User: The target is a polymerase nucleotidyl transferase domain-containing protein. How does this 64-residue minibinder sit on it?

Target: MRRTQAIGLLAKSKPILAARFGVTELALFGSTARDAARENSDVDVLVSFDGPATSARYFGVQFYLEDPLGCAVDLVTDKALRPELRPVIESAAVRV

Starting design: MSEERKALFIRYAEALRRYLRAGGRDPEARAAFKSAFKELEREGDEEEWEIYERIAIEIAKEVQ

Predicted starting complex, target first:
Amino acid sequence: MRRTQAIGLLAKSKPILAARFGVTELALFGSTARDAARENSDVDVLVSFDGPATSARYFGVQFYLEDPLGCAVDLVTDKALRPELRPVIESAAVRV
Amino acid sequence: MSEERKALFIRYAEALRRYLRAGGRDPEARAAFKSAFKELEREGDEEEWEIYERIAIEIAKEVQ
């Protein structure tokens, strides 16, 4: 998926995700953010919530996004981000 | 909880277990879990969501 397509779809989805799941931040990262993704590759998404990252919130967001994106979504929460990877991912992330 | 929602929940729990045991990397397990999750989410209320979360935590502990 092209970077610009993914950004547009995430930005369009963010208000719905905020209302339904308490999403406060949504960002694209990984190969799609670098515009280097192969067709139909997984899309890497970073998310933050206004409260606990419950399984309902986590999987609700992940599976909601797979429909508009048309491919698998690898959702990473802010709290699950490994400390050693955080600087690389946060610096490359495209927040929507 | 209705009998239909109980059956759906059991299917959800089994699908979640398979999904986690594959590390999220088995396409068939992922599809089955996604389908069960979306059916369960469609009409769930706050009380059901709390039950789902407690069981999801226990399944995650089992798989570790």

Expert: The binder's second helix lies across target F59 and F63, with salt bridges at the edges. Its first helix reaches target F59 and Q62, and its third meets target T54, S55 and A56. All structures and binding outcomes here are computed, not measured.

User: Binder K38, in helix 2, touches target F63 and pairs with D67; binder E47, in helix 3, has no steady contact. What happens with K to Y at position 38 and E to R at position 47?

Expert: Predicted binding weakens, and no reliable pose emerges. The missing salt bridge may matter, though either edit could be responsible. The start remains the incumbent, the best design so far and the base for the next variant.

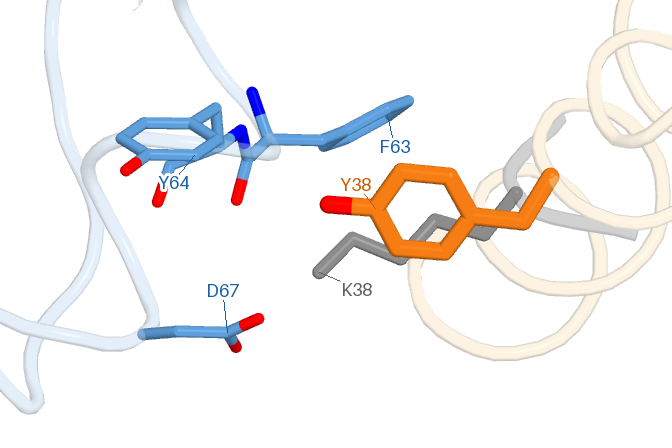
K to Y at position 38, with the old side chain gray, the new one orange, and target F63, Y64 and D67 blue. Here and below, any dashes link polar atoms that lie close in one sampled model; the text counts only contacts that most of the models share.

User: Binder R30, in helix 2, pairs with target E66 and hydrogen-bonds to V73's backbone. Binder E53, in helix 3, touches target T54 and hydrogen-bonds to S55. Is binding tighter or looser with R to L at position 30 and E to D at position 53?

Expert: Far looser, by prediction, with no dependable pose. Leucine cannot make arginine's polar contacts, and aspartate may fall short of target S55.

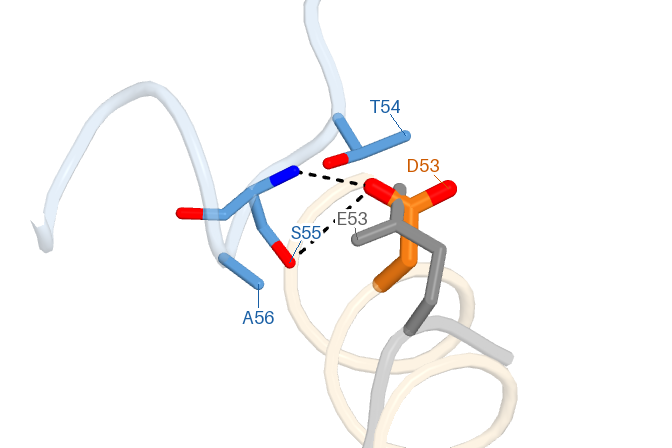
E to D at position 53, beside target T54, S55 and A56.

User: Binder G44 sits in a loop, without steady target contact. Any benefit from G to A at position 44?

Expert: Yes, a predicted benefit, making this the incumbent. Alanine gains no contact to explain it, but may stiffen the loop.

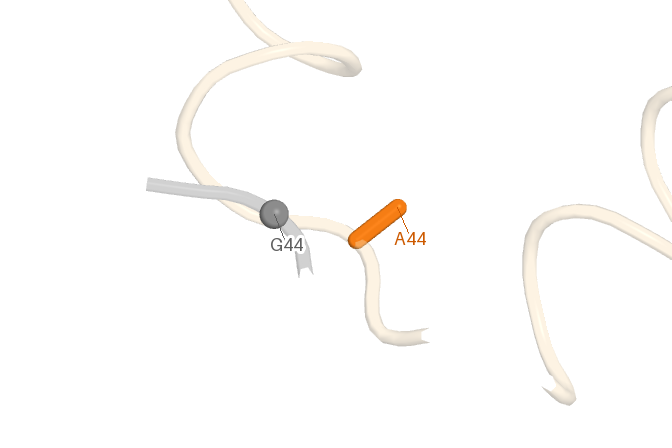
G to A at position 44, with no target residue nearby.

User: Binder L16, in helix 1, rests on target F59. Binder K34, in helix 2, touches target F63 and pairs with E66 and D67. Is binding worse with L to F at position 16 and K to Y at position 34?

Expert: Yes, it is predicted to be far worse. The pose is uncertain, but tyrosine lacks the charge for those salt bridges, and phenylalanine may crowd target F59.

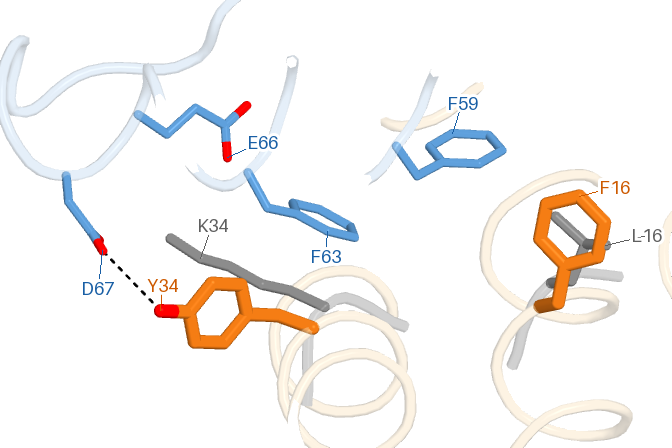
L to F at position 16 and K to Y at position 34, beside target F59, F63, E66 and D67.

User: Binder L8, in helix 1, and L40, in helix 2, make no lasting target contact. Do L to K at position 8 and L to M at position 40 disrupt association?

Expert: No, predicted association improves greatly, and both edits join the incumbent. Neither new residue steadily touches the target, so contacts leave the gain unexplained.

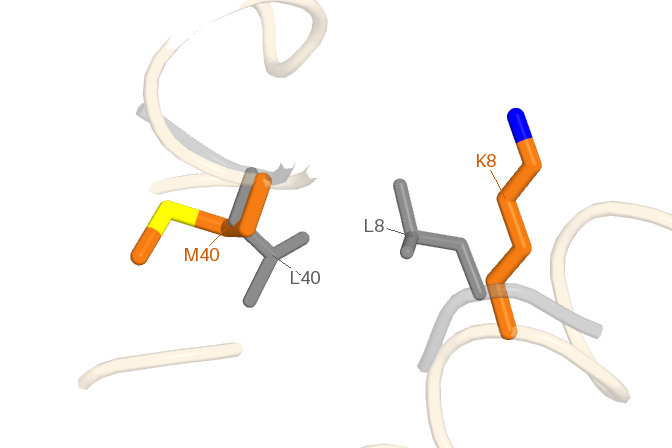
L to K at position 8 and L to M at position 40, with no target residue nearby.

User: Binder I10, in helix 1, also lacks a steady target partner. What happens with I to R at position 10?

Expert: Predicted binding is roughly unchanged, probably because arginine stays off the interface too. The incumbent keeps I10.

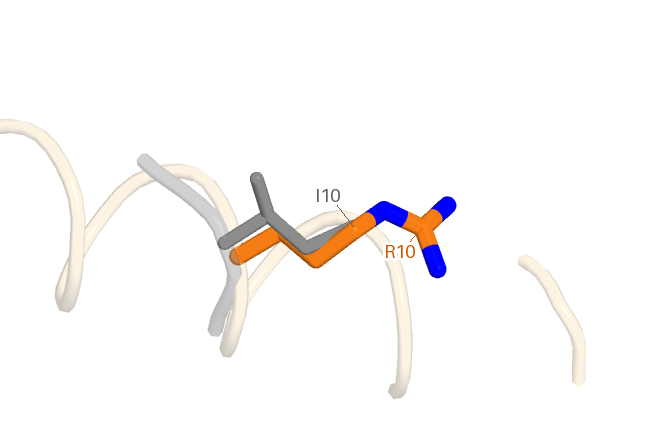
I to R at position 10, with no target residue nearby.

User: Binder Y19, in helix 1, leans on target F59 and hydrogen-bonds to Q62; binder K38 pairs with target D67. Tighter or looser with Y to F at position 19 and K to A at position 38?

Expert: Much looser in the prediction. The new phenylalanine only grazes target F59, the alanine has no steady partner, and binder R30 loses its hold on target A72 and V73. Removing both the hydroxyl and the charge probably costs polar anchoring.

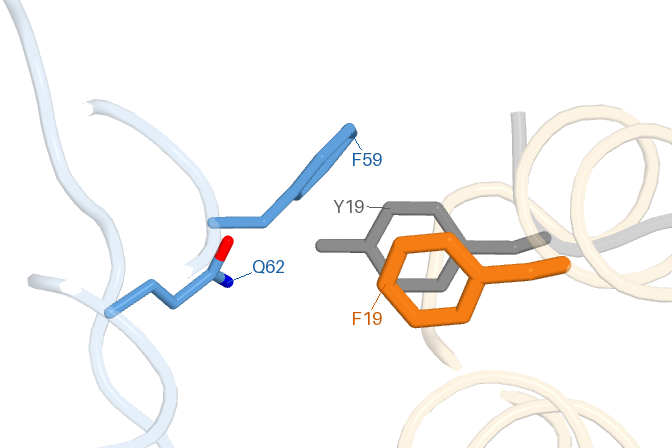
Y to F at position 19, beside target F59 and Q62.

User: Binder F37, in helix 2, nestles among target A56, F59, G60 and F63, while binder E53 holds target T54 and S55. Any benefit from F to V at position 37 and E to F at position 53?

Expert: None; the pair is a large predicted liability, with no trustworthy pose. Valine probably underfills the hydrophobic patch, and phenylalanine cannot replace glutamate's hydrogen bonds.

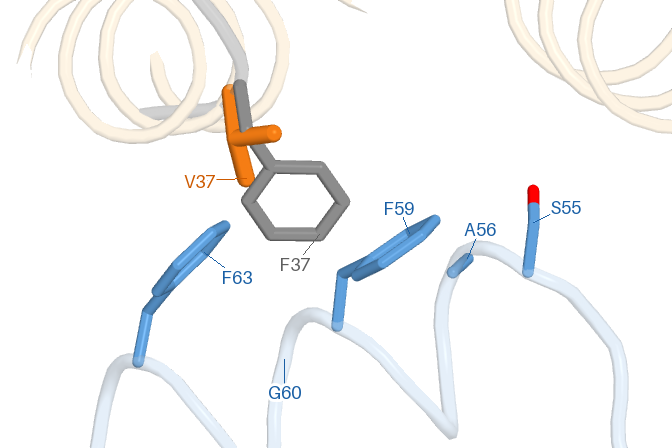
F to V at position 37, overlaid on the earlier pose beside target S55, A56, F59, G60 and F63.

User: In binder helix 2, F33 contacts target F59 and F63, and binder E41 pairs with target R20. Is binding worse with F to Y at position 33 and E to N at position 41?

Expert: Yes, modelled binding is far worse. Tyrosine keeps both aromatic contacts, but asparagine loses the salt bridge. That loss, a hydroxyl in nonpolar surroundings, or both could be responsible.

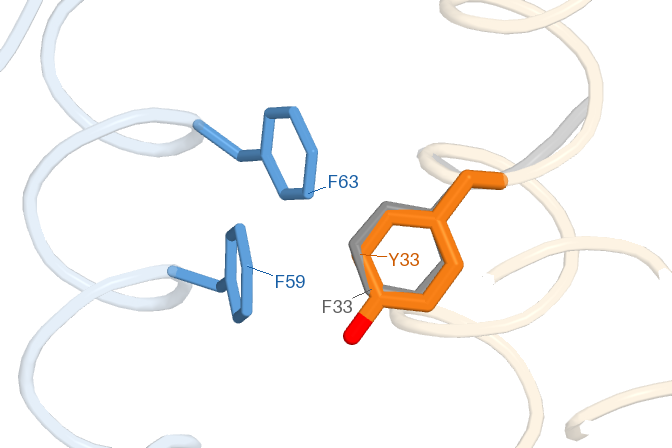
F to Y at position 33, beside target F59 and F63.

User: Binder F37 fills the hydrophobic patch, and binder W49, in helix 3, touches target A56. Do F to A at position 37 and W to L at position 49 disrupt association?

Expert: Yes, predicted association suffers badly. Alanine reaches only target F63, and leucine just brushes target A56. Binder M40 and E41 pick up target A56 and F21, respectively, but binder Y19 loses target F59, and binder R30 loses target A72 and V73. The binder may be shifting around a gap.

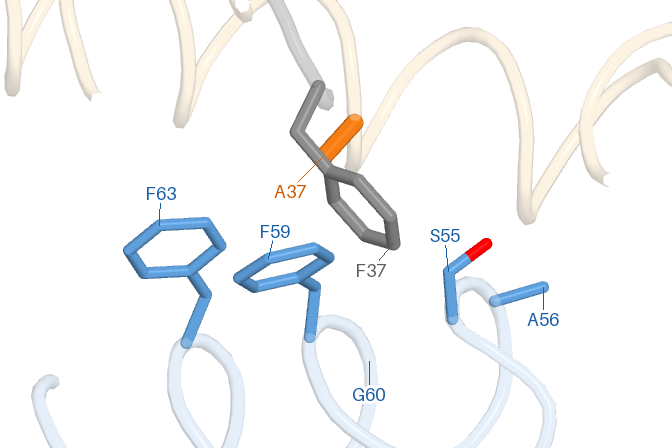
F to A at position 37, beside target S55, A56, F59, G60 and F63.

User: Binder E41 forms a salt bridge with target R20. What happens with E to K at position 41 alone?

Expert: Predicted binding gets much weaker. Lysine merely skims target A56, and the reversed charge probably turns attraction to target R20 into repulsion.

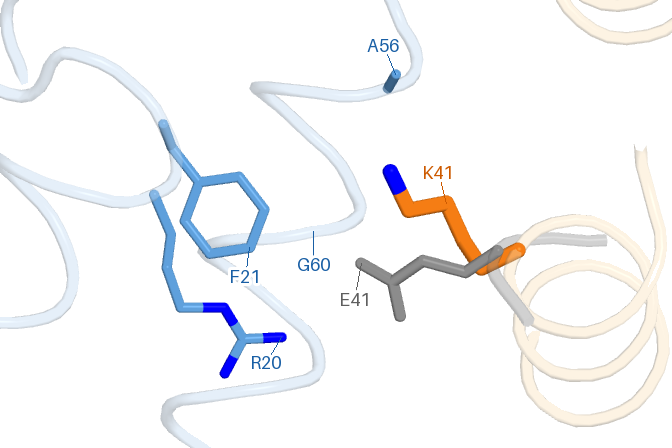
E to K at position 41, beside target R20, F21, A56 and G60.

User: Binder F37 covers the hydrophobic patch and shares target A56 with binder W49. Tighter or looser with F to I at position 37 and W to L at position 49?

Expert: Far looser, as modelled. Isoleucine keeps target F59 and F63 but misses A56 and G60, while leucine hardly reaches target A56. Binder Y19, M40 and E41 gain contacts as binder R30 and E53 lose some. A branched side chain seems a poor substitute for the flat ring.

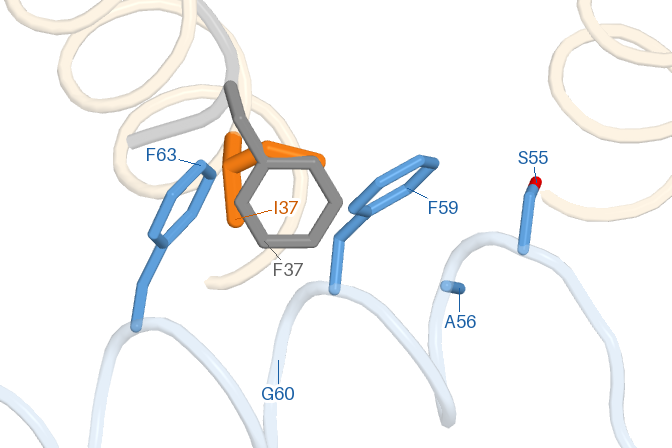
F to I at position 37, beside target S55, A56, F59, G60 and F63.

User: Binder F33 lies against target F59 and F63. Any benefit from F to W at position 33?

Expert: None; predicted binding falls sharply. Tryptophan keeps both partners, and binder E53 adds a hydrogen bond to the backbone of target A56, so contacts don't explain the drop. The larger ring may fit awkwardly.

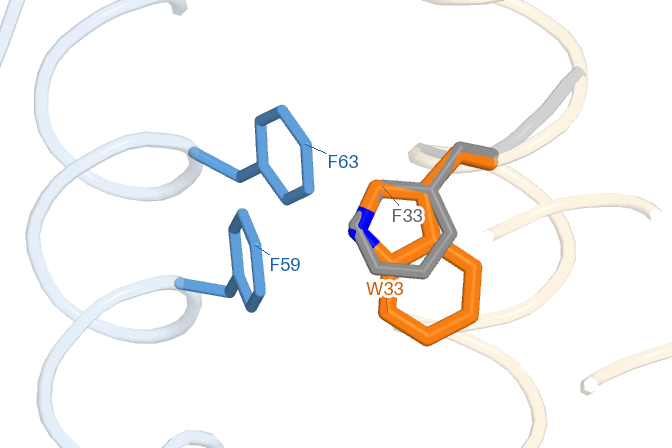
F to W at position 33, beside target F59 and F63.

User: Binder R30 engages target E66, A72 and V73, and binder W49 touches target A56. Is binding worse with R to H at position 30 and W to K at position 49?

Expert: No, it is predicted to be better, and both edits enter the incumbent. Histidine sits against target F63 and hydrogen-bonds to E66, while lysine has no steady contact. Histidine may suit this partly aromatic, partly acidic edge, but neither edit can be credited alone.

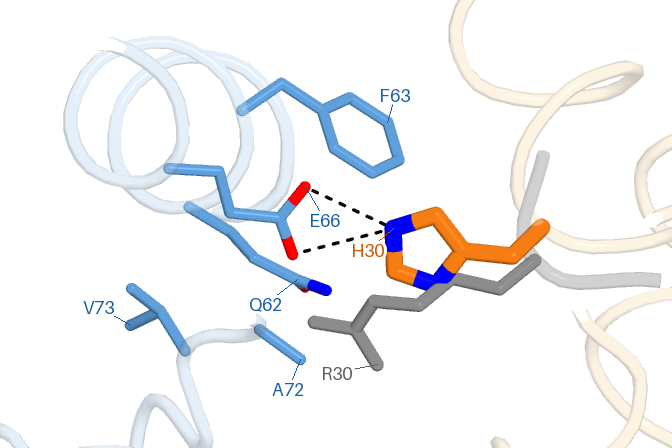
R to H at position 30, beside target Q62, F63, E66, A72 and V73.

User: Binder F37 still covers target A56, F59, G60 and F63. Does F to K at position 37 disrupt association?

Expert: Yes, severe disruption is predicted, leaving no reliable pose. Burying a charge on that nonpolar surface is probably costly.

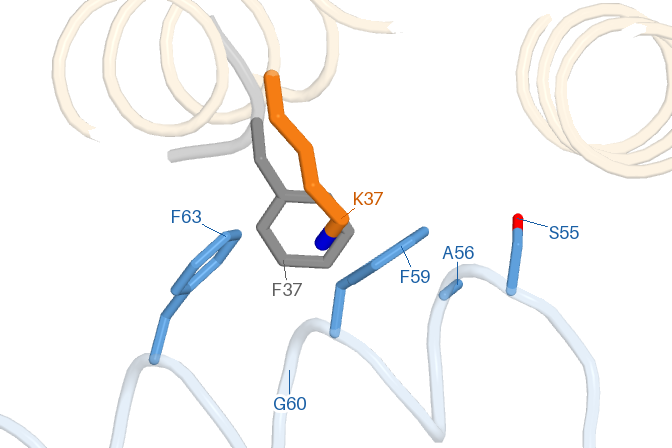
F to K at position 37, overlaid on the earlier pose beside target S55, A56, F59, G60 and F63.

User: Binder F33 and F37 both press on target F59 and F63. What happens with F to I at position 33 and F to V at position 37?

Expert: Expected binding becomes far weaker, and the binder's placement is uncertain. Two smaller, branched side chains probably cannot rebuild the aromatic cluster.

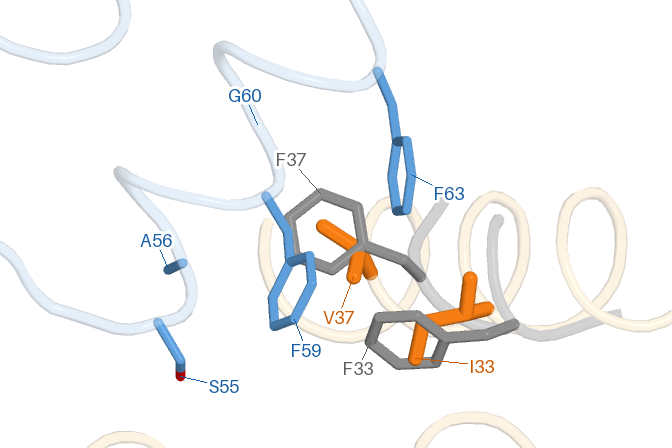
F to I at position 33 and F to V at position 37, beside target S55, A56, F59, G60 and F63.

User: Binder H30 and K34 both contact target F63 and E66, and the lysine also pairs with target D67. Tighter or looser with H to Y at position 30 and K to E at position 34?

Expert: Much looser, by prediction, with no convincing pose. Glutamate likely repels the target's two acids, and tyrosine may be too bulky.

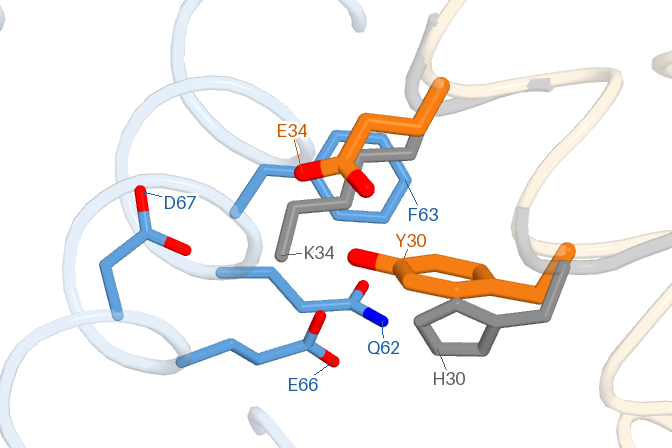
H to Y at position 30 and K to E at position 34, overlaid on the earlier pose beside target Q62, F63, E66 and D67.

User: Binder R25, in a loop, has no steady target contact, and binder K38 pairs with target D67. Any benefit from R to K at position 25 and K to R at position 38?

Expert: Neither benefit nor harm is predicted, so the incumbent stands. Binder K25 stays off the interface, while R38 keeps the salt bridge and adds a hydrogen bond to the backbone of target F63. The charge probably matters more than which residue supplies it.

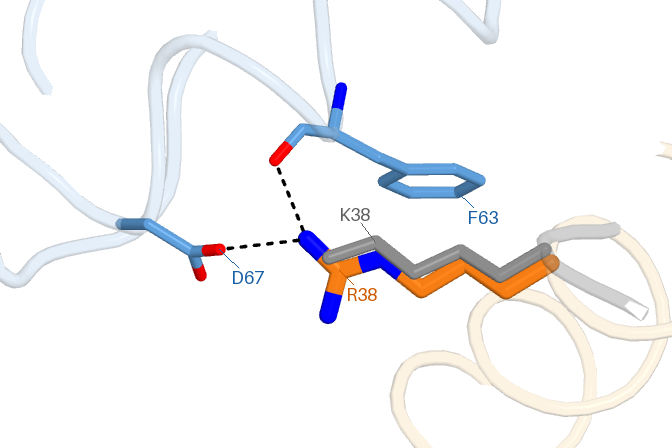
K to R at position 38, beside target F63 and D67.

User: Which design ranks best overall?

Expert: The one carrying K8, H30, M40, A44 and K49, which is predicted to bind far better than the start and has a confidently modelled interface.

Final design: MSEERKAKFIRYAEALRRYLRAGGRDPEAHAAFKSAFKEMEREADEEEKEIYERIAIEIAKEVQ

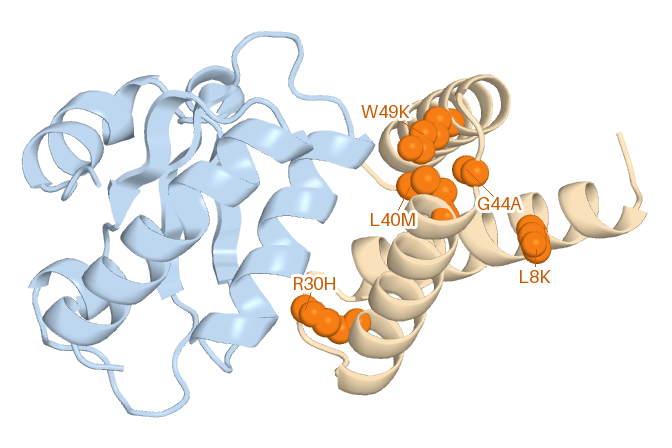
The final complex, with the target pale blue, the binder pale orange and side chains that differ from the start as orange spheres.

User: What does this target want from a binder?

Expert: The predictions favor phenylalanines at binder positions 33 and 37 against target F59 and F63, with binder L16 and Y19 alongside. Around that core, they favor positive side chains at 34 and 38 facing the target's E66 and D67 patch, and glutamate at 41 facing target R20. The best design also has hydrogen bonds from binder Y19, H30 and E53 to target Q62, E66 and S55, respectively. Tryptophan at binder position 49 is dispensable, at least alongside H30, and edits off the interface can help.

The predictions argue against a larger ring at binder position 33 or lysine at 37 or 41. Less certainly, since those edits come in pairs, they also disfavor shrinking the aromatic core or stripping the salt bridges and hydrogen bonds around it.